Supplementary Note: Sequential mutation of an antibody Fv directed at a DUF2383 domain-containing protein from Rhodovulum

The target is a DUF2383 domain-containing protein from Rhodovulum, with the sequence: MSLPISRSTAEALEAAIQSHLLLRGRLRQAVQTGRAGISPEEASAQGGCDLDRLLGGGDLAAAARGARHVREIARSHAEFHACAGRILRLVADRRVGTAERALGVELRDISNRMIAEIEALQDELKAPTGA
The starting binder is an antibody Fv with heavy chain HC and light chain LC, each numbered sequentially from its first residue: VH: QVQLQQSDAELVKPGASVKISCKASGYTFTDHFMHWAKQKPEQGLEWIGYILPYSGSTKYNEKFKGKATLTADKSSSTAYMQLNSLTSEDSAVYFCKRGRRGHWGQGTTLTVSS VL: DIQMTQSPASLSVSVGETVTITCRASENIEDQLAWYQQKQGKSPQLLVYAANNLEDGVPSRFSGSGSGTQYSLKINSLQSEDFGSYYCQHALELPYTFGGGTRLEIK

In silico complex, binder last:
């Protein structure tokens, strides 16, 4: 009997990119329609997110060649969720113009930085020892 | 130095199968997705799919399901793409690529000729 | 699938000119777009990722712009080594489709 294969760091990072791109699209739809499929509290929450689990467990630092990308990912991830929650509160308050700018300028910048740092970390996962 | 060395050009008959290899060095083979792409001389690039060698997990462009099969041999750090039931439409250069933004192999030219 | 429409298909220009190549996505791709350069007989090389980030080592005369469904690659002051083919590719969701390409030829 083979043991279940646990999700690798590479798979977890790829899943993190995909889940945050999905959330970004849901925010855009909420701003466009005025109706959110998730609450501001859900969008603000980092808990349950694969990336938050990786950051909190130290596994990412062990898999990386250095701490810089990990620190930048942690910071931008927190900024992403805070901004996502703010956008949905603005939509709920019917402040569409402000929500549009927060999405198109602030969240866009945070998201693109976060994803770029995740991609850089994917490229820097450790080489085999003794190579 | 990351390197992806692909197998030599192939000349094959319609109906045959071929297995193109991509040998990786300079990084931890199991920890990085390997992507594959097809390029016909005048039609540009098409994404075929990817594999994560750690688990053997694959995702395919639906257009290539049944045509392409992606595998990886962890012990030799080599990814493979098998192409089945070859036709002239499969004549192309095929590339492996590490990750989303990674390095490309040099390409493998496949010619399917009766 | 998300379709990428790239234009022009080919372009004949002189050294020193400024060139703009465009890609339109059939859906919003949330800035998840890369630009590649491919010289004759070579594999593609990344120029721009995430719509507007220049890959390390790429000359500053290259720049990417755009958002949503419309994206552009601009080459200022074209050099002789810039001729070849250019492709965009989105990375929003599977499959990661490419644009049809732009062949840049020196007049």
């Amino acid at each position: 009997m083979s043991l279940p294969i646990s999700r690798s760091t590479a798979e977890a990072l790829e899943a993190a990119i995909q889940s945050h791109l999905l959330l970004r699209g849901r925010l855009r739809q909420a701003v466009q329609t005025g109706r959110a499929g998730i609450s501001p509290e859900e969008a603000s929450a980092q808990g349950g997110c694969d990336l938050d689990r990786l950051l909190g467990g130290g596994d990412l630092a062990a898999a990386a060649r250095g701490a810089r990308h990990v620190r930048e990912i942690a910071r931008s991830h927190a900024e992403f969720h805070a901004c996502a929650g703010r956008i949905l509160r603005l939509v709920a308050d019917r402040r569409v113009g402000t929500a549009e700018r927060a999405l198109g300028v602030e969240l866009r910048d945070i998201s693109n930085r976060m994803i770029a740092e995740i991609e850089a970390l994917q490229d820097e996962l450790k080489a085999p020892t003794g190579a | 130095q990351v390197q992806l060395q692909q197998s030599d050009a192939e000349l094959v008959k319609p109906g045959a199968s071929v297995k193109i290899s991509c040998k990786a060095s300079g990084y931890t083979f199991t920890d990085h997705f390997m992507h594959w792409a097809k390029q016909k001389p005048e039609q540009g690039l098409e994404w075929i799919g990817y594999i994560l060698p750690y688990s053997g997990s694959t995702k395919y462009n639906e257009k290539f399901k049944g045509k392409a099969t992606l595998t990886a041999d962890k012990s030799s750090s080599t990814a493979y793409m098998q192409l089945n039931s070859l036709t002239s439409e499969d004549s192309a250069v095929y590339f492996c690529k590490r990750g989303r933004r990674g390095h490309w192999g040099q390409g493998t030219t496949l010619t399917v000729s009766s | 699938d998300i379709q990428m429409t790239q234009s022009p298909a080919s372009l004949s220009v002189s050294v020193g000119e400024t060139v703009t190549i465009t890609c339109r996505a059939s859906e919003n791709i949330e800035d998840q777009l890369a630009w590649y350069q491919q010289k004759q007989g070579k594999s593609p090389q990344l120029l721009v990722y995430a719509a507007n980030n220049l890959e390390d080592g790429v000359p500053s005369r290259f720049s990417g712009s755009g958002s949503g469904t419309q994206y552009s690659l601009k080459i200022n002051s074209l050099q002789s080594e810039d001729f070849g083919s250019y492709y965009c590719q989105h990375a929003l969701e599977l499959p990661y489709t490419f644009g049809g390409g732009t062949r840049l030829e020196i007049k």
No binding experiment stands behind this note: the structures and the effects on binding are all model predictions.

The first variant carries F33H in HC. Computationally, it binds very unfavorably compared with the best design so far, which remains the starting binder. Phe33 lies in CDR-H1 and packs against target residues Ala10, Glu11 and Glu14. His33 keeps only the contact with Glu14. A likely reason is that the smaller, more polar imidazole fills this partly nonpolar site less well than the phenyl ring.

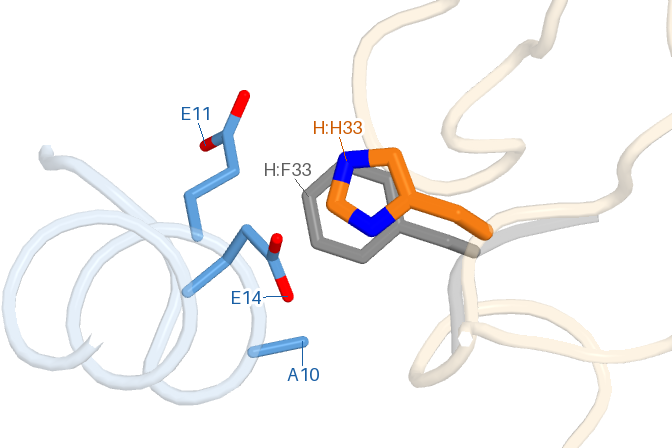
Close-up of F33H in HC, with the old side chain in gray, the new one in orange, and target residues Ala10, Glu11 and Glu14 in blue. Each close-up shows one of several predicted models, with close polar atoms joined by dashes; the text follows the consensus of the predictions, so the two can differ.

The next variant combines T28V and R100I, both in HC. Relative to the best design so far, the pair makes the predicted interaction with the target much weaker, and neither mutation is kept. Thr28, in CDR-H1, hydrogen-bonds through its side chain to the backbone of target Lys126 and Ala127 and packs against Ala127 and Pro128. Arg100, in CDR-H3, forms salt bridges with target Glu14 and Glu119 and packs on Ile17. The model finds no dependable placement for the variant, so its new contacts cannot be read. Isoleucine cannot replace the charge of arginine and valine cannot hydrogen-bond through its side chain, but the pair does not show which loss matters more.

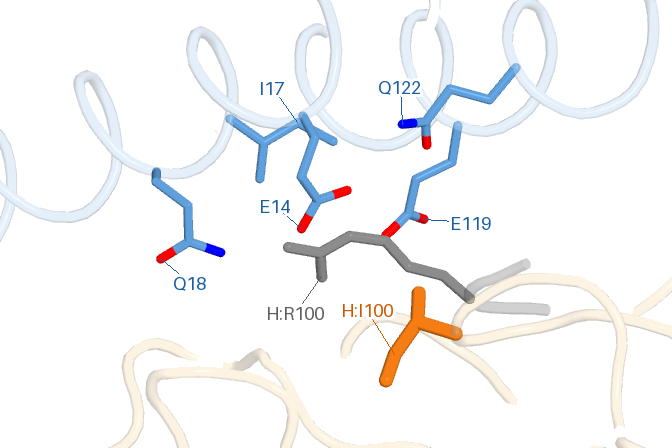
Close-up of R100I in HC, superimposed on the earlier design's pose, with target residues Glu14, Ile17, Gln18, Glu119 and Gln122.

The variant after that carries D31G in LC. It would seem that this mutation leaves predicted affinity for the target far lower, so the starting binder is still the best design so far. Asp31 of CDR-L1 forms salt bridges with target Arg24 and Arg108, hydrogen-bonds to Asn112, and packs on Arg108 and Asn112. Glycine has no side chain with which to make any of these contacts, and the variant has no reliable modelled pose. The loss of a negative charge facing two arginines probably accounts for much of the result.

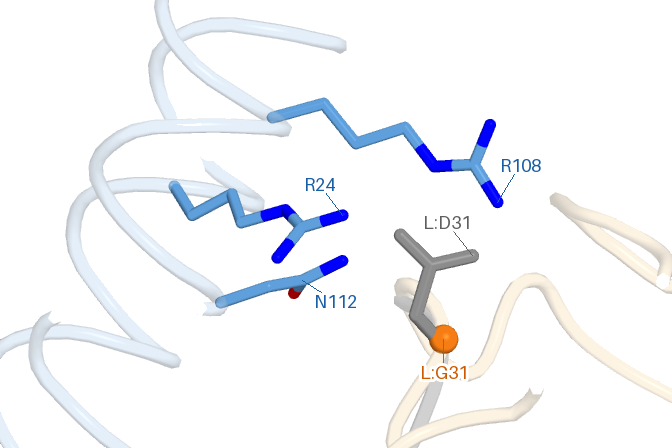
Close-up of D31G in LC, superimposed on the earlier design's pose, with target residues Arg24, Arg108 and Asn112.

E93P, in CDR-L3 of LC, is the next mutation. E93P vs. the best design so far: much weaker, by prediction, and it is not kept. Glu93 only grazes target Gln18, so its contacts do not explain so large a drop. Proline restricts the backbone more than other residues do, and it may disturb the shape of the loop, but the variant's pose is too uncertain to show this.

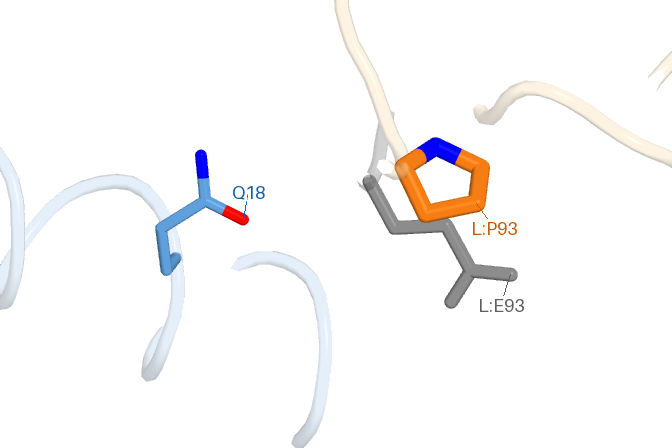
Close-up of E93P in LC, with target residue Gln18.

The next variant joins L52M in HC with E55A in LC. Computationally, this binder is favorably placed compared with the best design so far, and both mutations are carried forward. Leu52, in CDR-H2, packs on target Glu11; Met52 reaches Ala10 as well. Position 55, in CDR-L2, has no steady target contact with either residue. The longer, flexible methionine may account for the broader contact, but the two mutations are not separated, so the gain cannot be assigned to either.

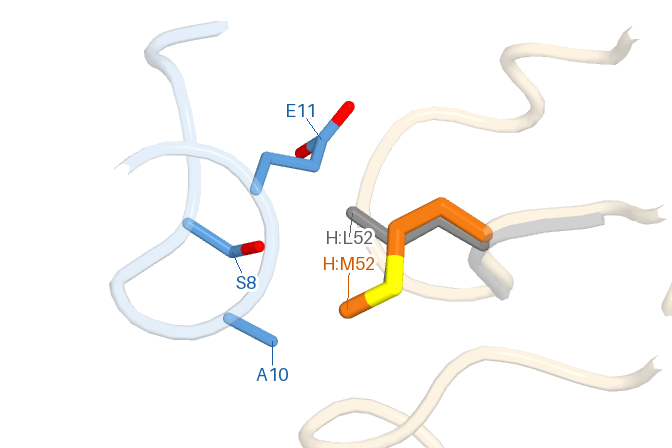
Close-up of L52M in HC, with target residues Ser8, Ala10 and Glu11.

F33H in HC is now tried again, on the updated background. Relative to the best design so far, it makes the predicted interaction with the target much weaker and is set aside. As before, Phe33 packs on target Ala10, Glu11 and Glu14, while His33 keeps only Glu14. Around it, Met52 loses Ala10 and Arg100 shifts its packing from Ile17 to Glu14, while Tyr54 gains a contact with Arg7. The same inference holds: histidine is probably too small and polar to replace phenylalanine here.

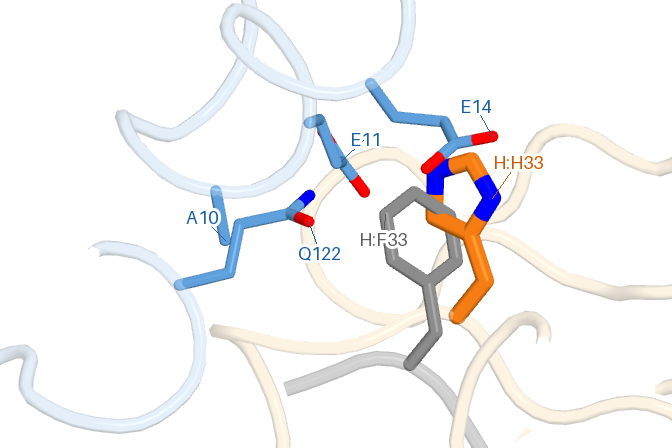
Close-up of F33H in HC on the updated background, with target residues Ala10, Glu11, Glu14 and Gln122.

The next mutation is Y49S, at a framework position of LC. It would seem that it leaves predicted affinity for the target lower, and Tyr49 is retained. This tyrosine lightly touches target Ala116 and Glu119; Ser49 has no steady contact with the target. Serine is much smaller and lacks the aromatic ring, so the loss of even this marginal contact may contribute.

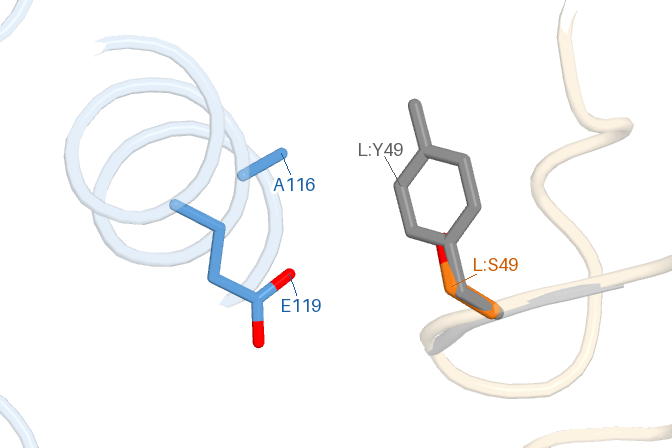
Close-up of Y49S in LC, with target residues Ala116 and Glu119.

A further variant pairs R100Y in HC with L92Q in LC. R100Y plus L92Q vs. the best design so far: much weaker, as modelled, and neither is kept. Arg100 bridges target Glu14 and Glu119 and packs on Ile17 and Glu119. Leu92, in CDR-L3, packs on target Leu21. No trustworthy pose emerges for the variant. Tyrosine lacks arginine's positive charge, and glutamine is more polar than leucine beside Leu21; either change could hurt, and the pair does not divide the blame.

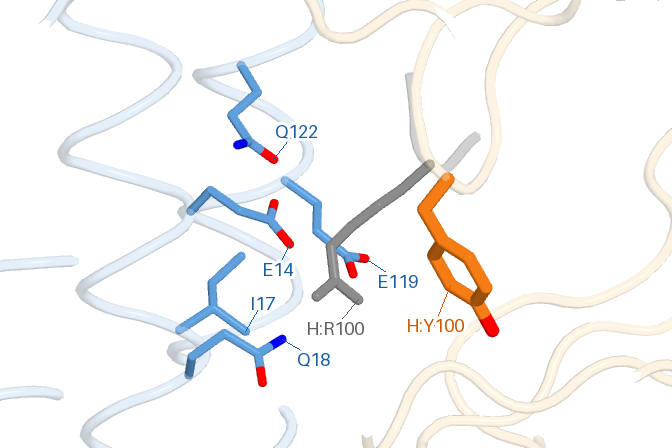
Close-up of R100Y in HC, superimposed on the earlier design's pose, with target residues Glu14, Ile17, Gln18, Glu119 and Gln122.

The next variant carries R101K, in CDR-H3 of HC. Computationally, it binds unfavorably compared with the best design so far, and arginine stays. Arg101 packs on target Glu119 and forms a salt bridge with Asp123; Lys101 only skims Glu119. Nearby, the side-chain hydrogen bonds from Thr28 to the backbone of Lys126 and from His32 to that of Gln122 also disappear. Since lysine is positively charged too, charge alone seems insufficient here, and arginine's larger head group may matter.

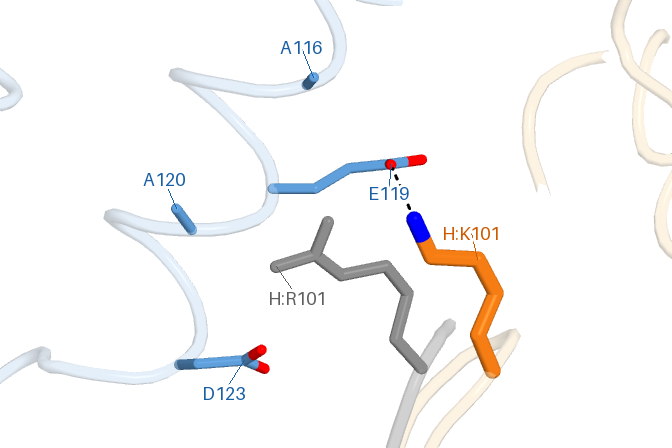
Close-up of R101K in HC, with target residues Ala116, Glu119, Ala120 and Asp123.

M52F and R98D, both in HC, are tested together next. Relative to the best design so far, they make the predicted interaction with the target much weaker, and both are dropped. Met52 packs on target Ala10 and Glu11, and Arg98, in CDR-H3, forms a salt bridge with Asp123. In the variant the binder sits differently: Phe52 lies against Ala74, and Asp98 has no steady target contact. Placing a negative charge where Arg98 met an aspartate is plausibly harmful, but the contribution of M52F remains unknown.

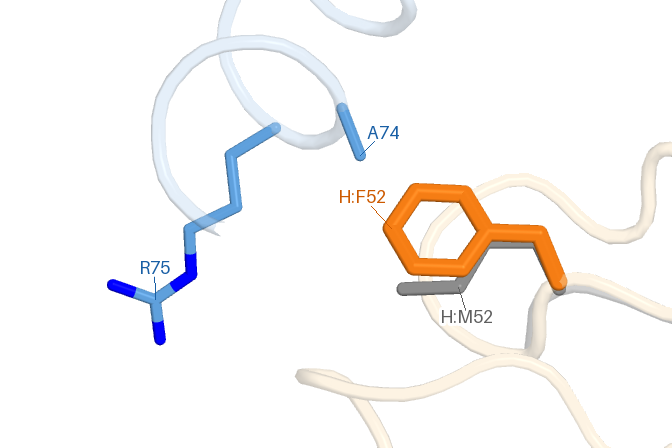
Close-up of M52F in HC, with the old binder superimposed on the new pose and target residues Ala74 and Arg75.

R98N in HC then changes the same arginine alone. It would seem that this mutation leaves predicted affinity for the target far lower, so Arg98 remains. The salt bridge with target Asp123 is the contact at stake, and the variant's own pose is not modelled with confidence. Asparagine is polar but uncharged, so it cannot restore that ionic pairing, which is the likely reason for the loss.

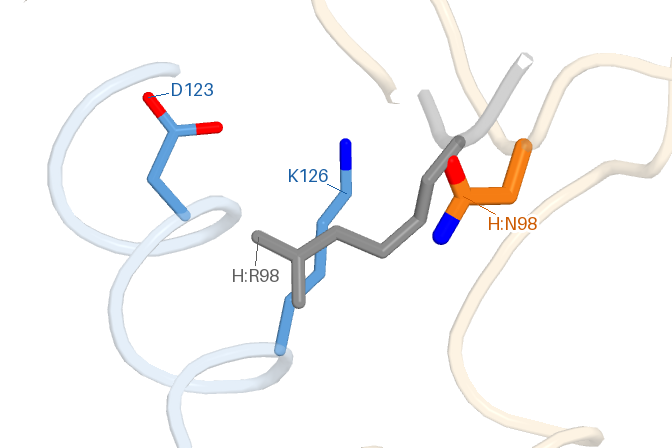
Close-up of R98N in HC, with target residues Asp123 and Lys126.

The next variant changes two neighbors in CDR-H2 of HC, Y54K and S55I. Y54K plus S55I vs. the best design so far: much weaker, in the model's estimate, and neither is carried forward. Tyr54 packs on target Ser8, and Lys54 still does. Ser55 hydrogen-bonds to Glu11, whereas Ile55 merely brushes Ser6 and Glu11. Isoleucine's side chain cannot hydrogen-bond, which may explain part of the drop, though the two mutations are not tested apart.

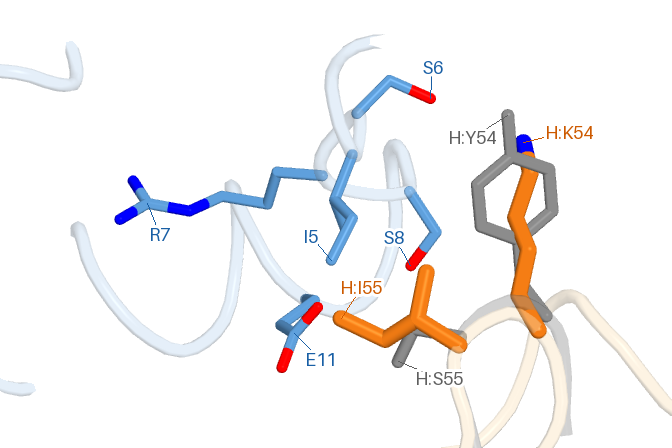
Close-up of Y54K and S55I in HC, with target residues Ile5, Ser6, Arg7, Ser8 and Glu11.

R100M in HC follows, this time with no partner. Computationally, the binder carrying it compares very unfavorably with the best design so far, and Arg100 is kept. The arginine's salt bridges with target Glu14 and Glu119 are again at stake, along with its packing on Ile17 and Glu119. The variant has no dependable pose. Methionine is long but uncharged, so length without positive charge is probably not enough between two glutamates.

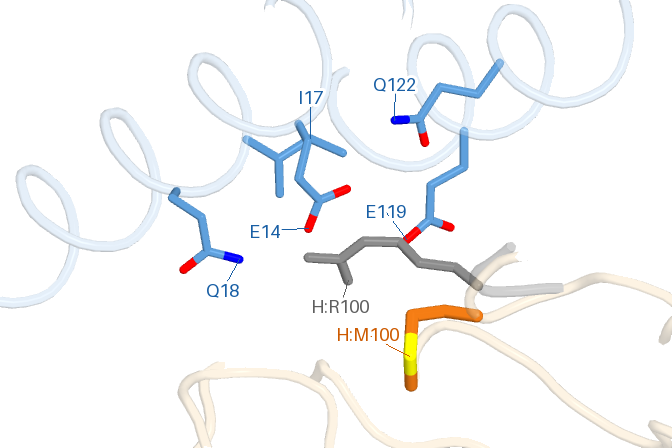
Close-up of R100M in HC, superimposed on the earlier design's pose, with target residues Glu14, Ile17, Gln18, Glu119 and Gln122.

The next mutation is E30D, in CDR-L1 of LC. Relative to the best design so far, it makes the predicted interaction with the target stronger, and it is carried forward. Glu30 hydrogen-bonds through its backbone to target Arg24, packs on Arg24, and forms salt bridges with Arg24 and Arg28. Asp30 keeps every one of these contacts. Elsewhere, HC His32 gains packing on Leu125. Aspartate preserves the negative charge on a shorter side chain, but the contacts do not clearly explain the gain.

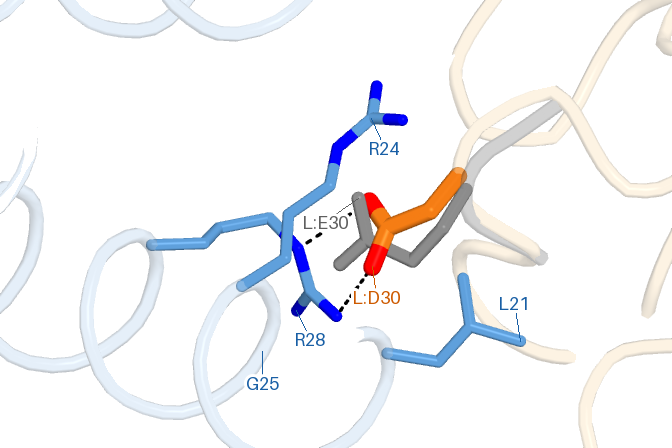
Close-up of E30D in LC, with target residues Leu21, Arg24, Gly25 and Arg28.

D31A, in CDR-H1 of HC, comes next. It would seem that this mutation leaves predicted affinity for the target higher, and it joins the best design so far. Asp31 only grazes target Ala10, Leu125, Lys126 and Ala127, while Ala31 packs on Leu125 and Ala127. Nearby, Thr30 and Tyr54 gain packing on Pro128, and Met52 exchanges Ala10 for Ser8. A small, uncharged side chain probably suits these nonpolar neighbors better than aspartate does.

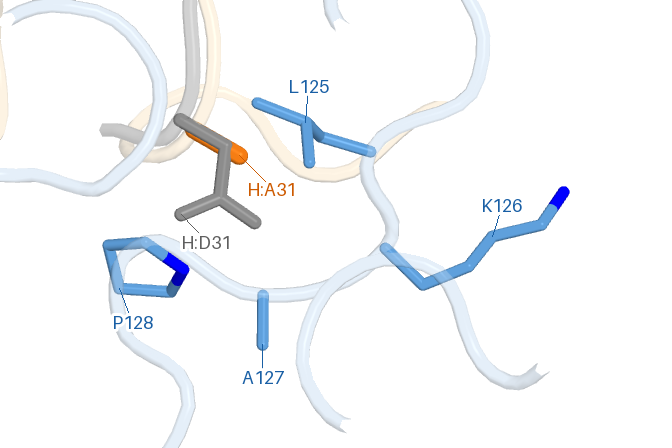
Close-up of D31A in HC, with target residues Leu125, Lys126, Ala127 and Pro128.

The next variant combines R101L in HC with L92V in LC. R101L plus L92V vs. the best design so far: much weaker, by prediction, and both are rejected. Arg101 now forms a salt bridge with target Glu119, hydrogen-bonds through its side chain to the backbone of Ala116, and packs on Glu119 and Ala120. Leu101 keeps only packing on Glu119. In LC, Leu92 packs on target Leu21, while Val92 just grazes Gln18 and Leu21. Leucine cannot supply arginine's charge, a likely factor, but the smaller Val92 may also contribute.

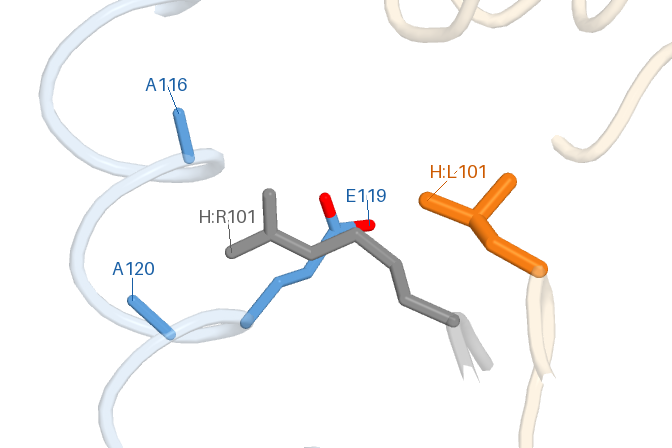
Close-up of R101L in HC, with target residues Ala116, Glu119 and Ala120.

The overall best design therefore carries L52M and D31A in HC and E55A and E30D in LC, and is predicted to bind far better than the starting binder. Its sequence is: VH: QVQLQQSDAELVKPGASVKISCKASGYTFTAHFMHWAKQKPEQGLEWIGYIMPYSGSTKYNEKFKGKATLTADKSSSTAYMQLNSLTSEDSAVYFCKRGRRGHWGQGTTLTVSS VL: DIQMTQSPASLSVSVGETVTITCRASENIDDQLAWYQQKQGKSPQLLVYAANNLADGVPSRFSGSGSGTQYSLKINSLQSEDFGSYYCQHALELPYTFGGGTRLEIK

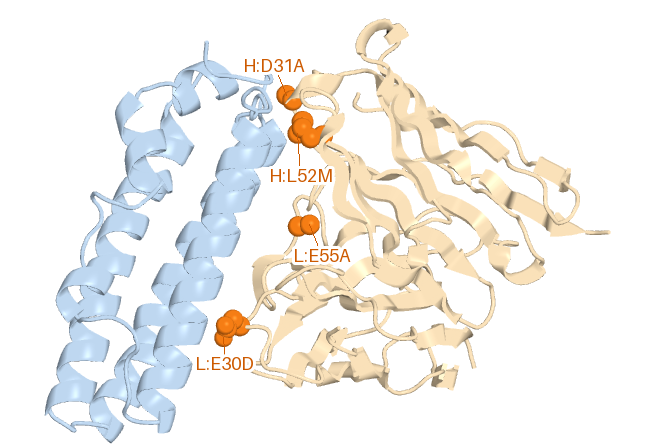
The whole final complex, with the target in pale blue, the binder in pale orange, and the side chains that differ from the start as orange spheres.

Taken together, the predictions favor a binder that matches the target's charges while packing on its nonpolar patches. In HC, Arg98 should face target Asp123, and Arg100 should face Glu14 and Glu119; every uncharged replacement tried at position 100 is predicted to be much worse, including methionine alone. Position 101 also favors arginine: even lysine is predicted to weaken binding. In LC, acidic residues at positions 30 and 31 suit target Arg24, Arg28 and Arg108, with aspartate preferred to glutamate at position 30 and glycine to be avoided at position 31. HC position 33 calls for phenylalanine against Ala10, Glu11 and Glu14, since histidine fails there on two backgrounds, and HC position 31 favors a small, uncharged alanine near Leu125 and Ala127. LC Tyr49 is worth keeping, and proline at LC position 93 is best avoided. Other lessons are less certain because mutations came together: methionine at HC position 52 is compatible with improvement, while Thr28, Tyr54 and Ser55 in HC and Leu92 in LC are prudent to retain, although none was changed alone.